# Molecular recognition of a ribonuclease HI family protein by a minibinder

The target is a ribonuclease HI family protein from Undibacterium, and the sequence shown may be one domain of it.

Target sequence: MKNKSALPDADWHAAFDGSCSPNPGRCRIAGVLRHLPTGESFQWARNAGEGDSSDAEYQALIALLREMERHYQAGQSVRIQGDSQVVIQDVLGTASRPAAVLAAYREEAQAILSRFPHWQLRWVPRHRNQEADQLLRQPA

Starting binder, 82 residues: MRIEILIRPGDSLFRYSRPDPDISERAAIEIAIRRARHMARAEFGPVRARVESIEDRPDHIEIDFKVLNVDETLRAIIRFDR

Co-folded model of the target and the binder:
């Protein structure tokens, strides 16, 4: 059950997903960005080069953040979800030992996030991230 | 009404959607054209999107565009919500 009373419901709900098949191998990324007051939405899927699943998930997050920059207006809030614990813990600074290989991604994501005064980034299980997951599966 | 715009450059998908239950068909067409042009500039840089056709269908309106200077196309669809 979701909390209906949250006065700071985000103005934007966003989801990202990335995967590589094989892993490591060819990566794809997808994203969904929705403005809750109007129902406006933006969706994308594309190839994201070679890498492992963390490369794909971080690239998906960063692509989502860049798309948010195109639409963000001062005072708005953003709720972001994804199904990668590795990426979400890394960008939030809650990993016990940050991986050096992720440092460039982390710095870029954190720089973009610093431009939004009100954001949340949450992990969700894959079955609660199906909109983004289904976009990844669309044919290339 | 719902305005949908889809661009498929190469292996990529970009889709925009906007529900707007209270506007007229004429207003929806104007918004779709403006949004499609904005979307083309966001995806392809300083380009222009020219309307090639506007066609009425039983449950939607289709607007086809040619994106000049990059040999791409896009389509806006205005669906009636009922």
């Amino acid at each position: 059950m979701k909390n209906k009373s949250a006065l700071p419901d985000a103005d934007w709900h966003a989801a990202f997903d990335g995967s590589c098949s094989p892993n490591p191998g060819r990566c794809r990324i997808a994203g969904v960005l929705r403005h809750l007051p109007t129902g406006e939405s933006f969706q994308w899927a594309r190839n994201a080069g070679e890498g492992d699943s963390s490369d794909a998930e971080y690239q998906a997050l960063i692509a989502l953040l860049r798309e948010m920059e195109r639409h963000y207006q001062a005072g708005q809030s953003v709720r972001i979800q994804g199904d990668s614990q590795v990426v979400i813990q890394d960008v939030l600074g809650t990993a016990s030992r940050p991986a050096a290989v992720l440092a460039a991604y982390r710095e870029e994501a954190q720089a973009i996030l610093s431009r939004f005064p009100h954001w949340q980034l949450r992990w969700v299980p894959r079955h609660r991230n199906q909109e983004a997951d289904q976009l990844l599966r669309q044919p290339a | 009404m719902r305005i949908e715009i889809l661009i498929r450059p190469g292996d990529s998908l970009f889709r925009y959607s906007r529900p707007d239950p209270d506007i007229s068909e004429r207003a929806a067409i104007e918004i779709a054209i403006r949004r499609a042009r904005h979307m083309a500039r966001a995806e392809f840089g300083p380009v222009r999107a020219r309307v090639e056709s506007i066609e009425d269908r039983p449950d939607h309106i289709e607007i086809d565009f040619k994106v000049l200077n990059v040999d791409e196309t896009l389509r806006a669809i205005i669906r009636f919500d009922r």

All structures and binding outcomes described here come from computation, and none from measurement.

## The binder's second strand and its flanking loops

Round 1 applies p.Leu13Asn to the starting binder, and the edit is expected to hurt. Leu13, in the binder's second strand, forms a backbone hydrogen bond with target Ala45. Asn13 keeps that bond, but binder Arg15 loses a side-chain hydrogen bond to target Gln43, while binder Arg2 gains one to the backbone of target Gly39. A small polar amide probably suits the nonpolar surroundings of Ala45 poorly. The starting design remains the current lead.

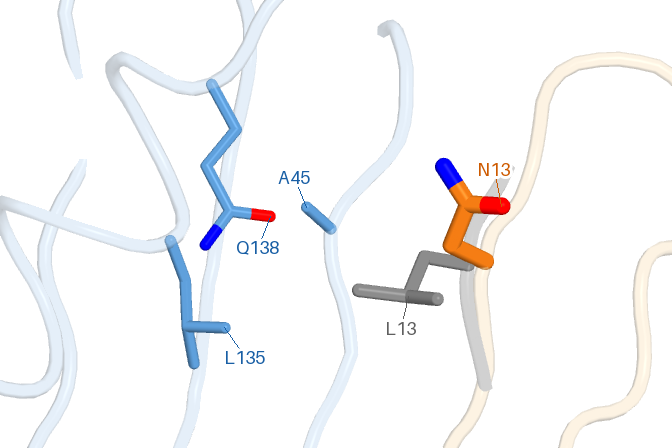
The p.Leu13Asn edit near target Ala45, Leu135 and Gln138, with the old side chain gray, the new one orange and target residues blue. The close-ups each come from a single predicted structure, whose polar contacts are dashed; the discussion ignores those that don't recur across predictions.

In round 2, p.Leu13Tyr leaves predicted binding about the same. The backbone bond persists, and the ring adds contact with target Ala45 and Leu135. Elsewhere, binder Arg8 gains a hydrogen bond to the backbone of target Ala140, and binder Arg15 stops resting against target Gln43. The added contact brings no net benefit, and the edit is not kept.

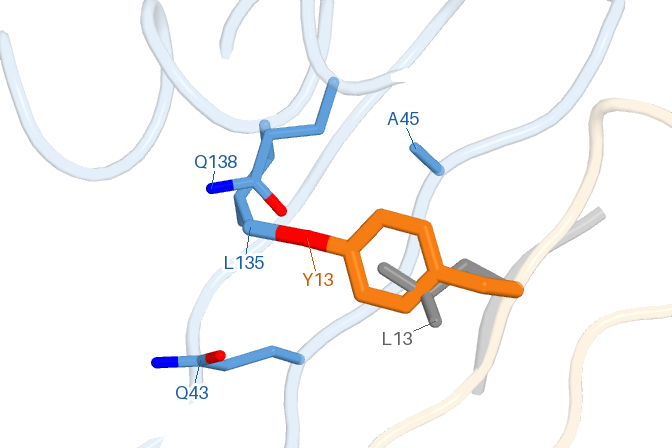
The p.Leu13Tyr edit beside target Gln43, Ala45, Leu135 and Gln138.

Round 3 introduces p.Arg15Pro, which is predicted to destabilize the complex severely. Binder Arg15 engages target Gln43 through both backbone and side chain, whereas the variant cannot be placed with confidence. Proline lacks an amide hydrogen and restricts the backbone, so it probably breaks the pairing between the binder and target strands. It is discarded.

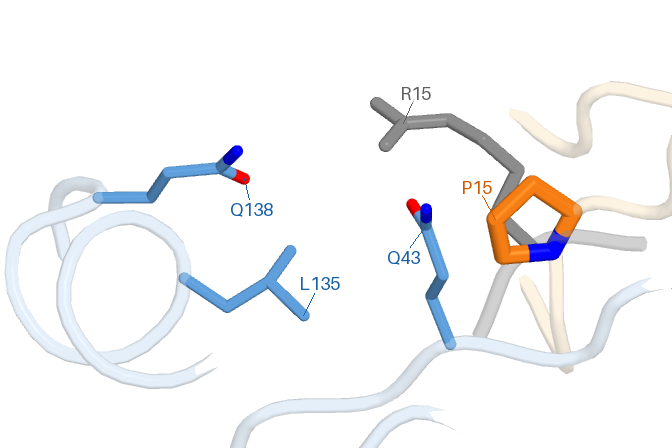
The p.Arg15Pro variant laid onto the earlier pose, near target Gln43, Leu135 and Gln138.

With p.Ser17Leu and p.Pro19Gln together in round 4, the binder is far less likely to bind, by the model. In the current lead, Ser17 pairs with the backbone of target Ser41, and Pro19, in the following loop, lies against target Gly39. No reliable arrangement emerges for the variant. Losing the rigid proline may loosen this end of the strand, but the effects of the two edits cannot be separated, and both are dropped.

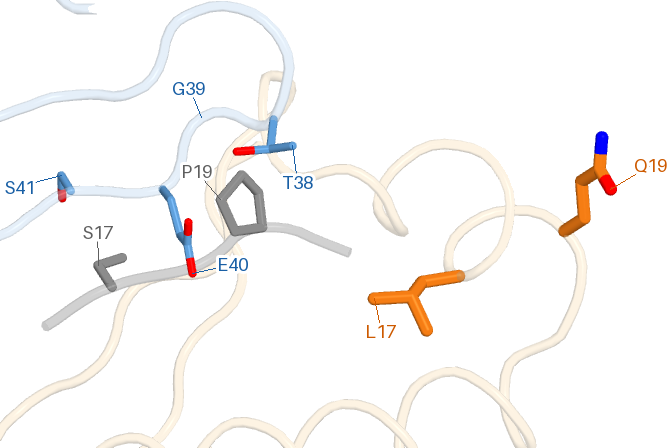
The p.Ser17Leu and p.Pro19Gln variant laid onto the earlier pose, by target Thr38, Gly39, Glu40 and Ser41.

Round 5 combines p.Ser12Ile with p.Arg18Trp and is computed to be highly unfavorable. Binder Ser12, in the loop before the strand, contacts target Arg46, while binder Arg18 only grazes target Glu40. With bulky hydrophobic groups at both positions, the model finds no convincing complex. Either could be a poor neighbor for these charged target residues, and neither is kept.

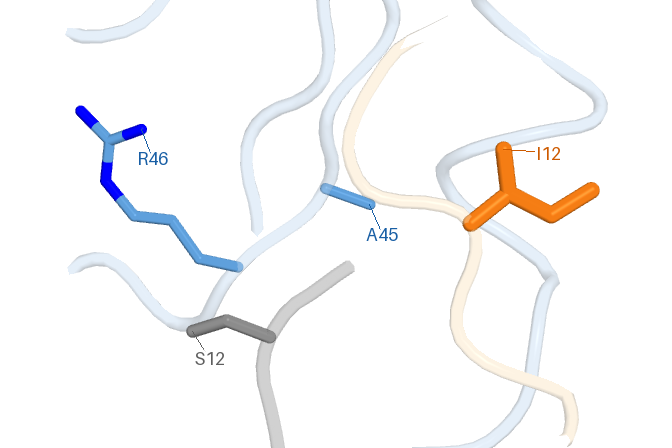
The p.Ser12Ile edit, with the variant laid onto the earlier pose, near target Ala45 and Arg46.

Round 6 makes p.Leu13Phe, and this is predicted to stabilize the complex. Where leucine offers only the backbone bond to target Ala45, phenylalanine also spreads across target Gln43, Trp44, Ala45 and Leu135, although binder Arg15 no longer leans on Gln43. A flat nonpolar ring seems to suit this patch. Tyrosine's failure to do as well suggests that its hydroxyl offsets the ring's benefit. The Phe13 design becomes the current lead.

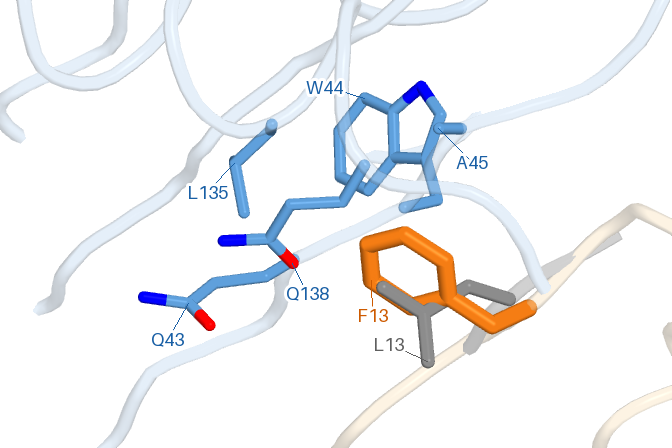
The p.Leu13Phe edit among target Gln43, Trp44, Ala45, Leu135 and Gln138.

## The first helix and the strand's aromatic residues

In round 7, p.Glu43Leu is computed to be neutral. Binder position 43 lies in the first helix, and neither glutamate nor leucine makes lasting contact with the target. That probably explains why exchanging a charge for a hydrocarbon matters so little. The current lead stands.

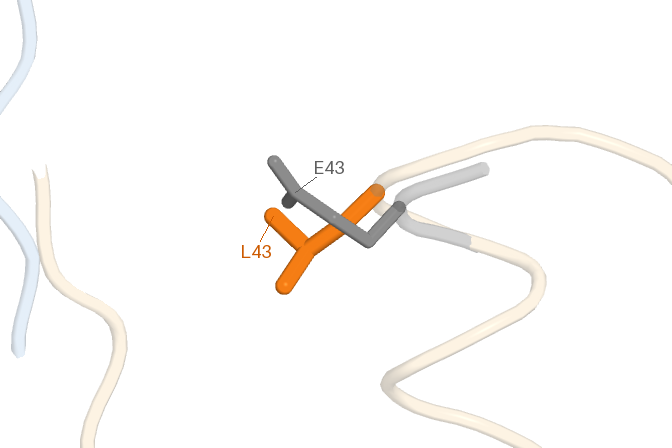
The p.Glu43Leu edit, with no target residue close enough to be drawn.

Round 8 pairs p.Phe14Glu with p.Tyr16Asp, which is expected to hurt greatly. Binder Phe14 rests on target Phe42, Trp44 and Glu67, while binder Tyr16 touches target Phe42 and Glu40 and hydrogen-bonds to the latter. The variant has no dependable binding mode. It removes aromatic surface and brings negative charge toward target glutamates, either of which could be responsible. The pair is set aside.

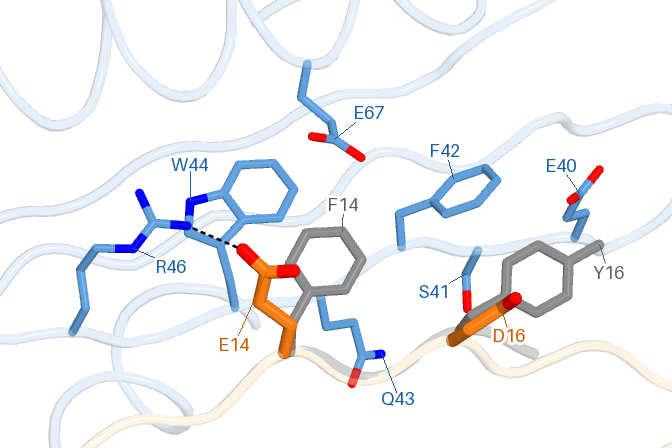
The p.Phe14Glu and p.Tyr16Asp edits near target Glu40, Phe42, Trp44 and Glu67.

After p.Phe14Met in round 9, the design is about as likely to bind as the current lead, by the model. Methionine retains contact with target Trp44 but gives up Phe42 and Glu67. An aromatic ring appears unnecessary here, though the replacement offers no advantage and is not adopted.

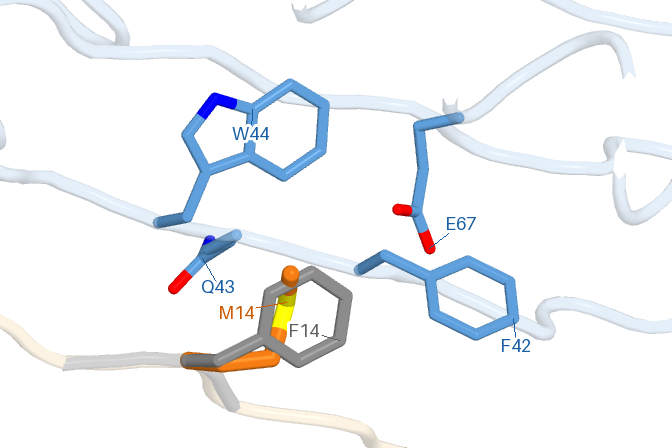
The p.Phe14Met edit beside target Phe42, Gln43, Trp44 and Glu67.

Round 10 brings p.Phe14Ala, which is expected neither to help nor to hurt. Alanine merely brushes target Gln43 and Trp44, so the ring's contacts, extensive as they look, seem to contribute little. By inference, the predicted loss in round 8 owes more to the new charges or to removing binder Tyr16 than to removing this ring. Phe14 stays in the binder.

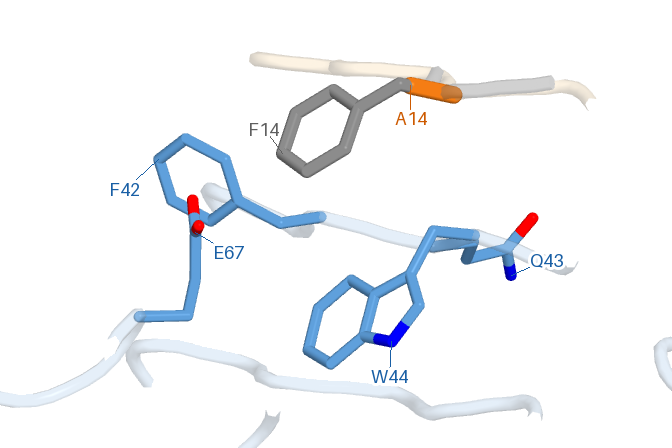
The p.Phe14Ala edit near target Phe42, Gln43, Trp44 and Glu67.

The edits of round 11, p.Phe13Ile and p.Ser24Asp, are together computed to be unfavorable. Binder Ile13 keeps the backbone bond to target Ala45 and touches target Gln138, but loses the ring's fit against Gln43, Trp44, Ala45 and Leu135. Binder position 24, in a loop, stays clear of the target with either residue. The missing ring is the likelier cause, although this round does not isolate it. Neither edit is retained.

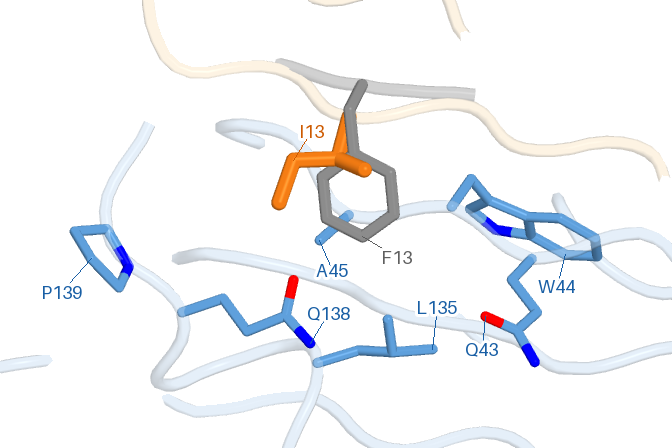
The p.Phe13Ile edit near target Gln43, Trp44, Ala45, Leu135, Gln138 and Pro139.

Round 12 tests p.Arg35Gln, with no appreciable change in predicted stability. Arg35, in the binder's first helix, forms a salt bridge with target Glu40, and glutamine has no persistent target contact. Exposed salt bridges often gain little over interactions with water, which may be the case here. The current lead keeps its arginine.

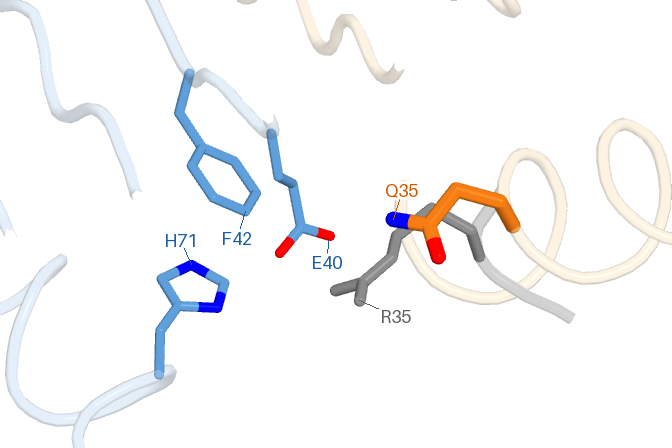
The p.Arg35Gln edit near target Glu40, Phe42 and His71.

## Along the paired strands

Round 13 joins p.Ser12Asn with p.Ser17His, and the combination is expected to help. Binder Asn12 preserves serine's contact with target Arg46 and adds a hydrogen bond to the backbone of target Asn47. Binder His17 pairs with target Ser41 just as serine does.

Other contacts rearrange. Binder Arg15 moves its side-chain hydrogen bond from target Gln43 to Gln138, and binder Arg35 switches its salt bridge from target Glu40 to Glu67. Binder Leu6 reaches target Ala140, while binder Phe13 leaves target Gln43. The asparagine's new bond is a plausible contributor, but neither edit can be credited alone. Both enter the current lead.

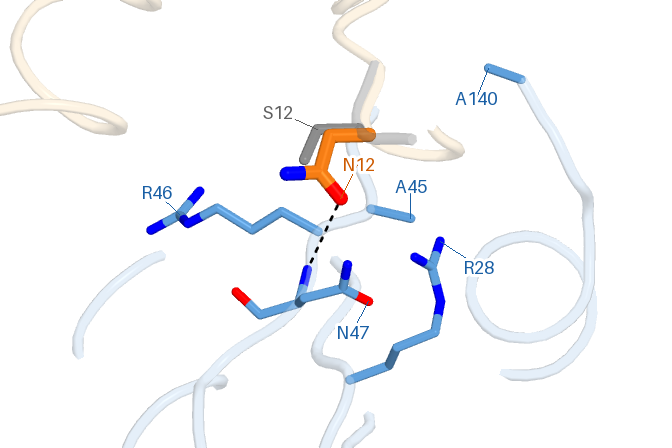
The p.Ser12Asn edit beside target Arg28, Ala45, Arg46, Asn47 and Ala140.

In round 14, p.Tyr16Gln makes the design much less likely to bind, by the model. Binder Tyr16 hydrogen-bonds to target Glu40 and lies against both Glu40 and Phe42, whereas the glutamine variant yields no trustworthy complex. Glutamine can donate a hydrogen bond too, so the ring, or the way it positions the hydroxyl, probably matters. This edit alone shows that losing Tyr16 could account for round 8. It is not kept.

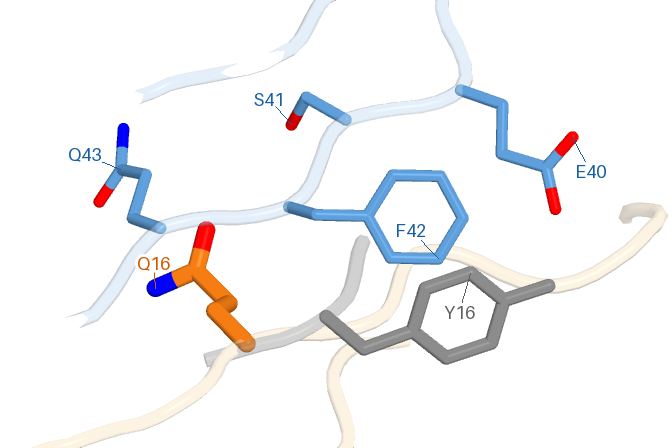
The p.Tyr16Gln variant laid onto the earlier pose, near target Glu40, Ser41, Phe42 and Gln43.

Round 15 makes p.Arg15Tyr and p.Tyr16Thr, together predicted to destabilize the complex. The binder shifts, and its Thr16 takes over the backbone pairing with target Gln43 from position 15. Binder Tyr15 contacts target Phe42, Trp44 and Glu67 and hydrogen-bonds to Glu67. Arginine's bond to target Gln138 and the old tyrosine's bond to target Glu40 disappear.

The preceding binder loop moves too. Asp11 exchanges a backbone hydrogen bond to target Arg28 for one to Asn47, and Asn12 leaves target Arg46 and Asn47 for Arg28 and Pro139. The strand appears to slip out of register, and its new contacts seem not to repay those lost. Both edits are dropped.

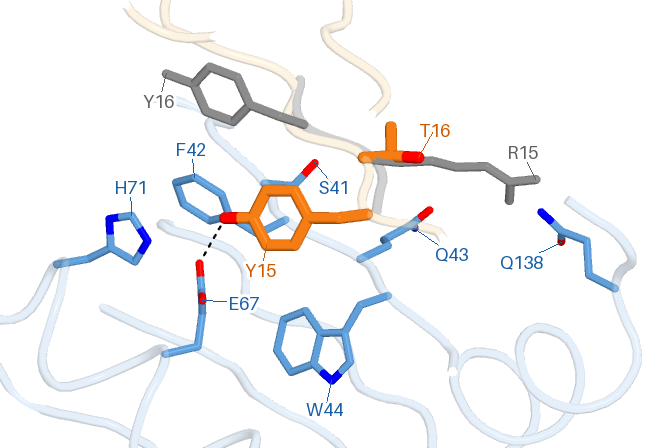
The p.Arg15Tyr and p.Tyr16Thr edits near target Phe42, Gln43, Trp44, Glu67 and Gln138.

The single edit p.Arg15Gln, in round 16, is computed to be unfavorable. The backbone pairing with target Gln43 survives, but the hydrogen bond to target Gln138 does not. Arginine's longer reach probably supplies something beyond the strand pairing, and the current lead retains it.

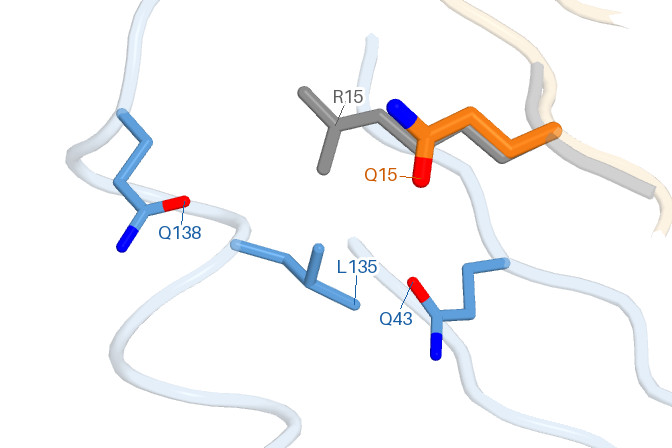
The p.Arg15Gln edit near target Gln43, Leu135 and Gln138.

Round 17 restores the starting residue with p.Phe13Leu, and is expected to hurt. In the current lead, the ring touches target Trp44, Ala45, Leu135, Gln138 and Ala140. Leucine keeps only the backbone bond to Ala45, and binder Phe14 also loses contact with target Trp44. This mirrors round 6 and supports the ring's predicted value in a changed background. The binder keeps Phe13.

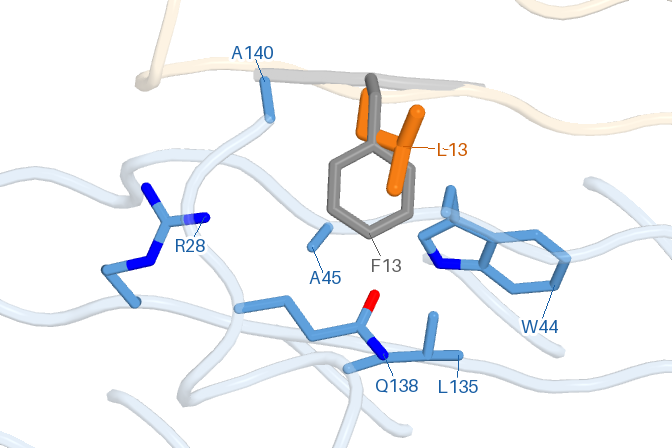
The p.Phe13Leu edit among target Arg28, Trp44, Ala45, Leu135, Gln138 and Ala140.

## The edges of the interface

In round 18, p.Pro19Phe is predicted to destabilize the complex greatly. Binder Pro19 sits against target Gly39, while the larger phenylalanine finds no stable contact. Proline's compact ring may both fit the glycine and hold the binder loop in shape, an inference consistent with round 4. The edit is not adopted.

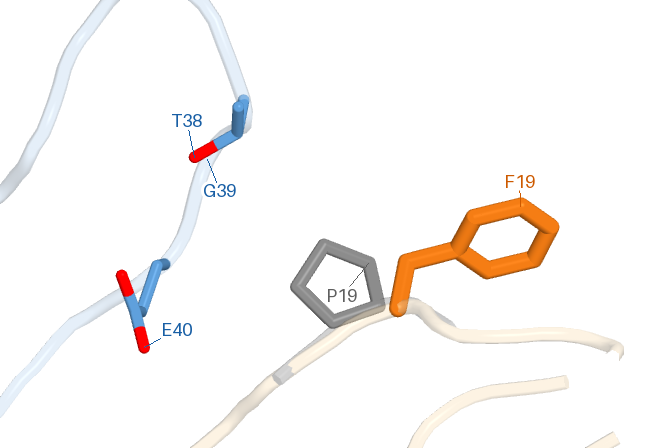
The p.Pro19Phe edit near target Thr38, Gly39 and Glu40.

With p.Leu6Lys in round 19, the design is more likely to bind, by the model. Position 6 lies in the binder's first strand, and both residues touch target Ala140, which binder Phe13 now ceases to contact. These contacts do not explain the gain. Lysine may suit a partly exposed site, but it forms no salt bridge with the target. The edit is carried into the current lead.

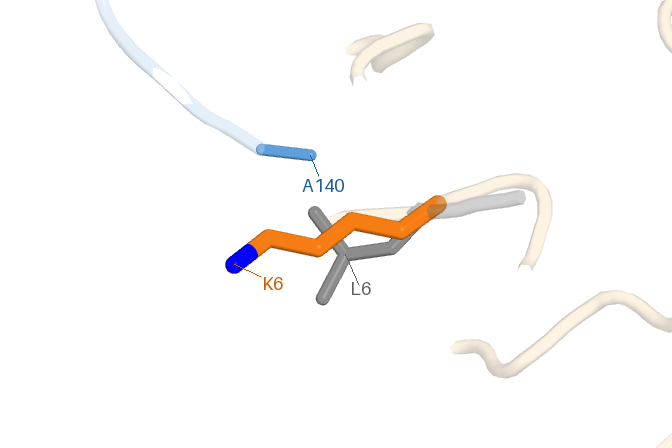
The p.Leu6Lys edit beside target Ala140.

## What the target asks of a binder

The best design overall carries p.Leu6Lys, p.Ser12Asn, p.Leu13Phe and p.Ser17His. It is far more likely to bind than the starting design, by the model, and its interface is predicted with confidence.

Its sequence is: MRIEIKIRPGDNFFRYHRPDPDISERAAIEIAIRRARHMARAEFGPVRARVESIEDRPDHIEIDFKVLNVDETLRAIIRFDR

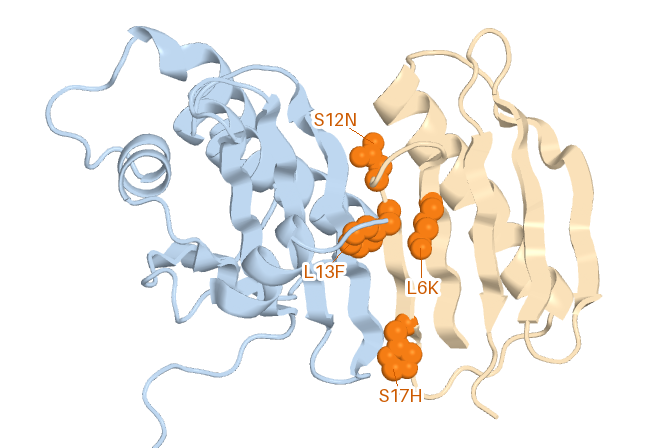
The whole final complex, with the target pale blue, the binder pale orange and the side chains that differ from the start as orange spheres.

The predictions favor a binder strand whose positions 13, 15 and 17 pair through the backbone with target Ala45, Gln43 and Ser41. On that frame, they favor phenylalanine at 13 to cover target Trp44, Ala45 and Leu135, arginine at 15 to reach target Gln138, and tyrosine at 16 to meet target Glu40 and Phe42. Proline at 19 is preferred against target Gly39.

At the margins, the model favors lysine over leucine at binder position 6, and Asn12 with His17 as a pair. Binder Asp11 forms a salt bridge with target Arg28 and a hydrogen bond with Asn47, and binder His38 touches target Arg70, but neither is tested by an edit. Binder position 14 tolerates methionine or alanine, and position 43 tolerates leucine. Binder Arg35 appears dispensable when paired with target Glu40; its later bridge to Glu67, near the like-charged target Arg70, is untested.

The predictions disfavor proline at binder position 15, asparagine or leucine in place of the ring at 13, and replacement of Tyr16 or Pro19. They also disfavor acidic residues placed together at 14 and 16, and bulky hydrophobic residues placed together at 12 and 18.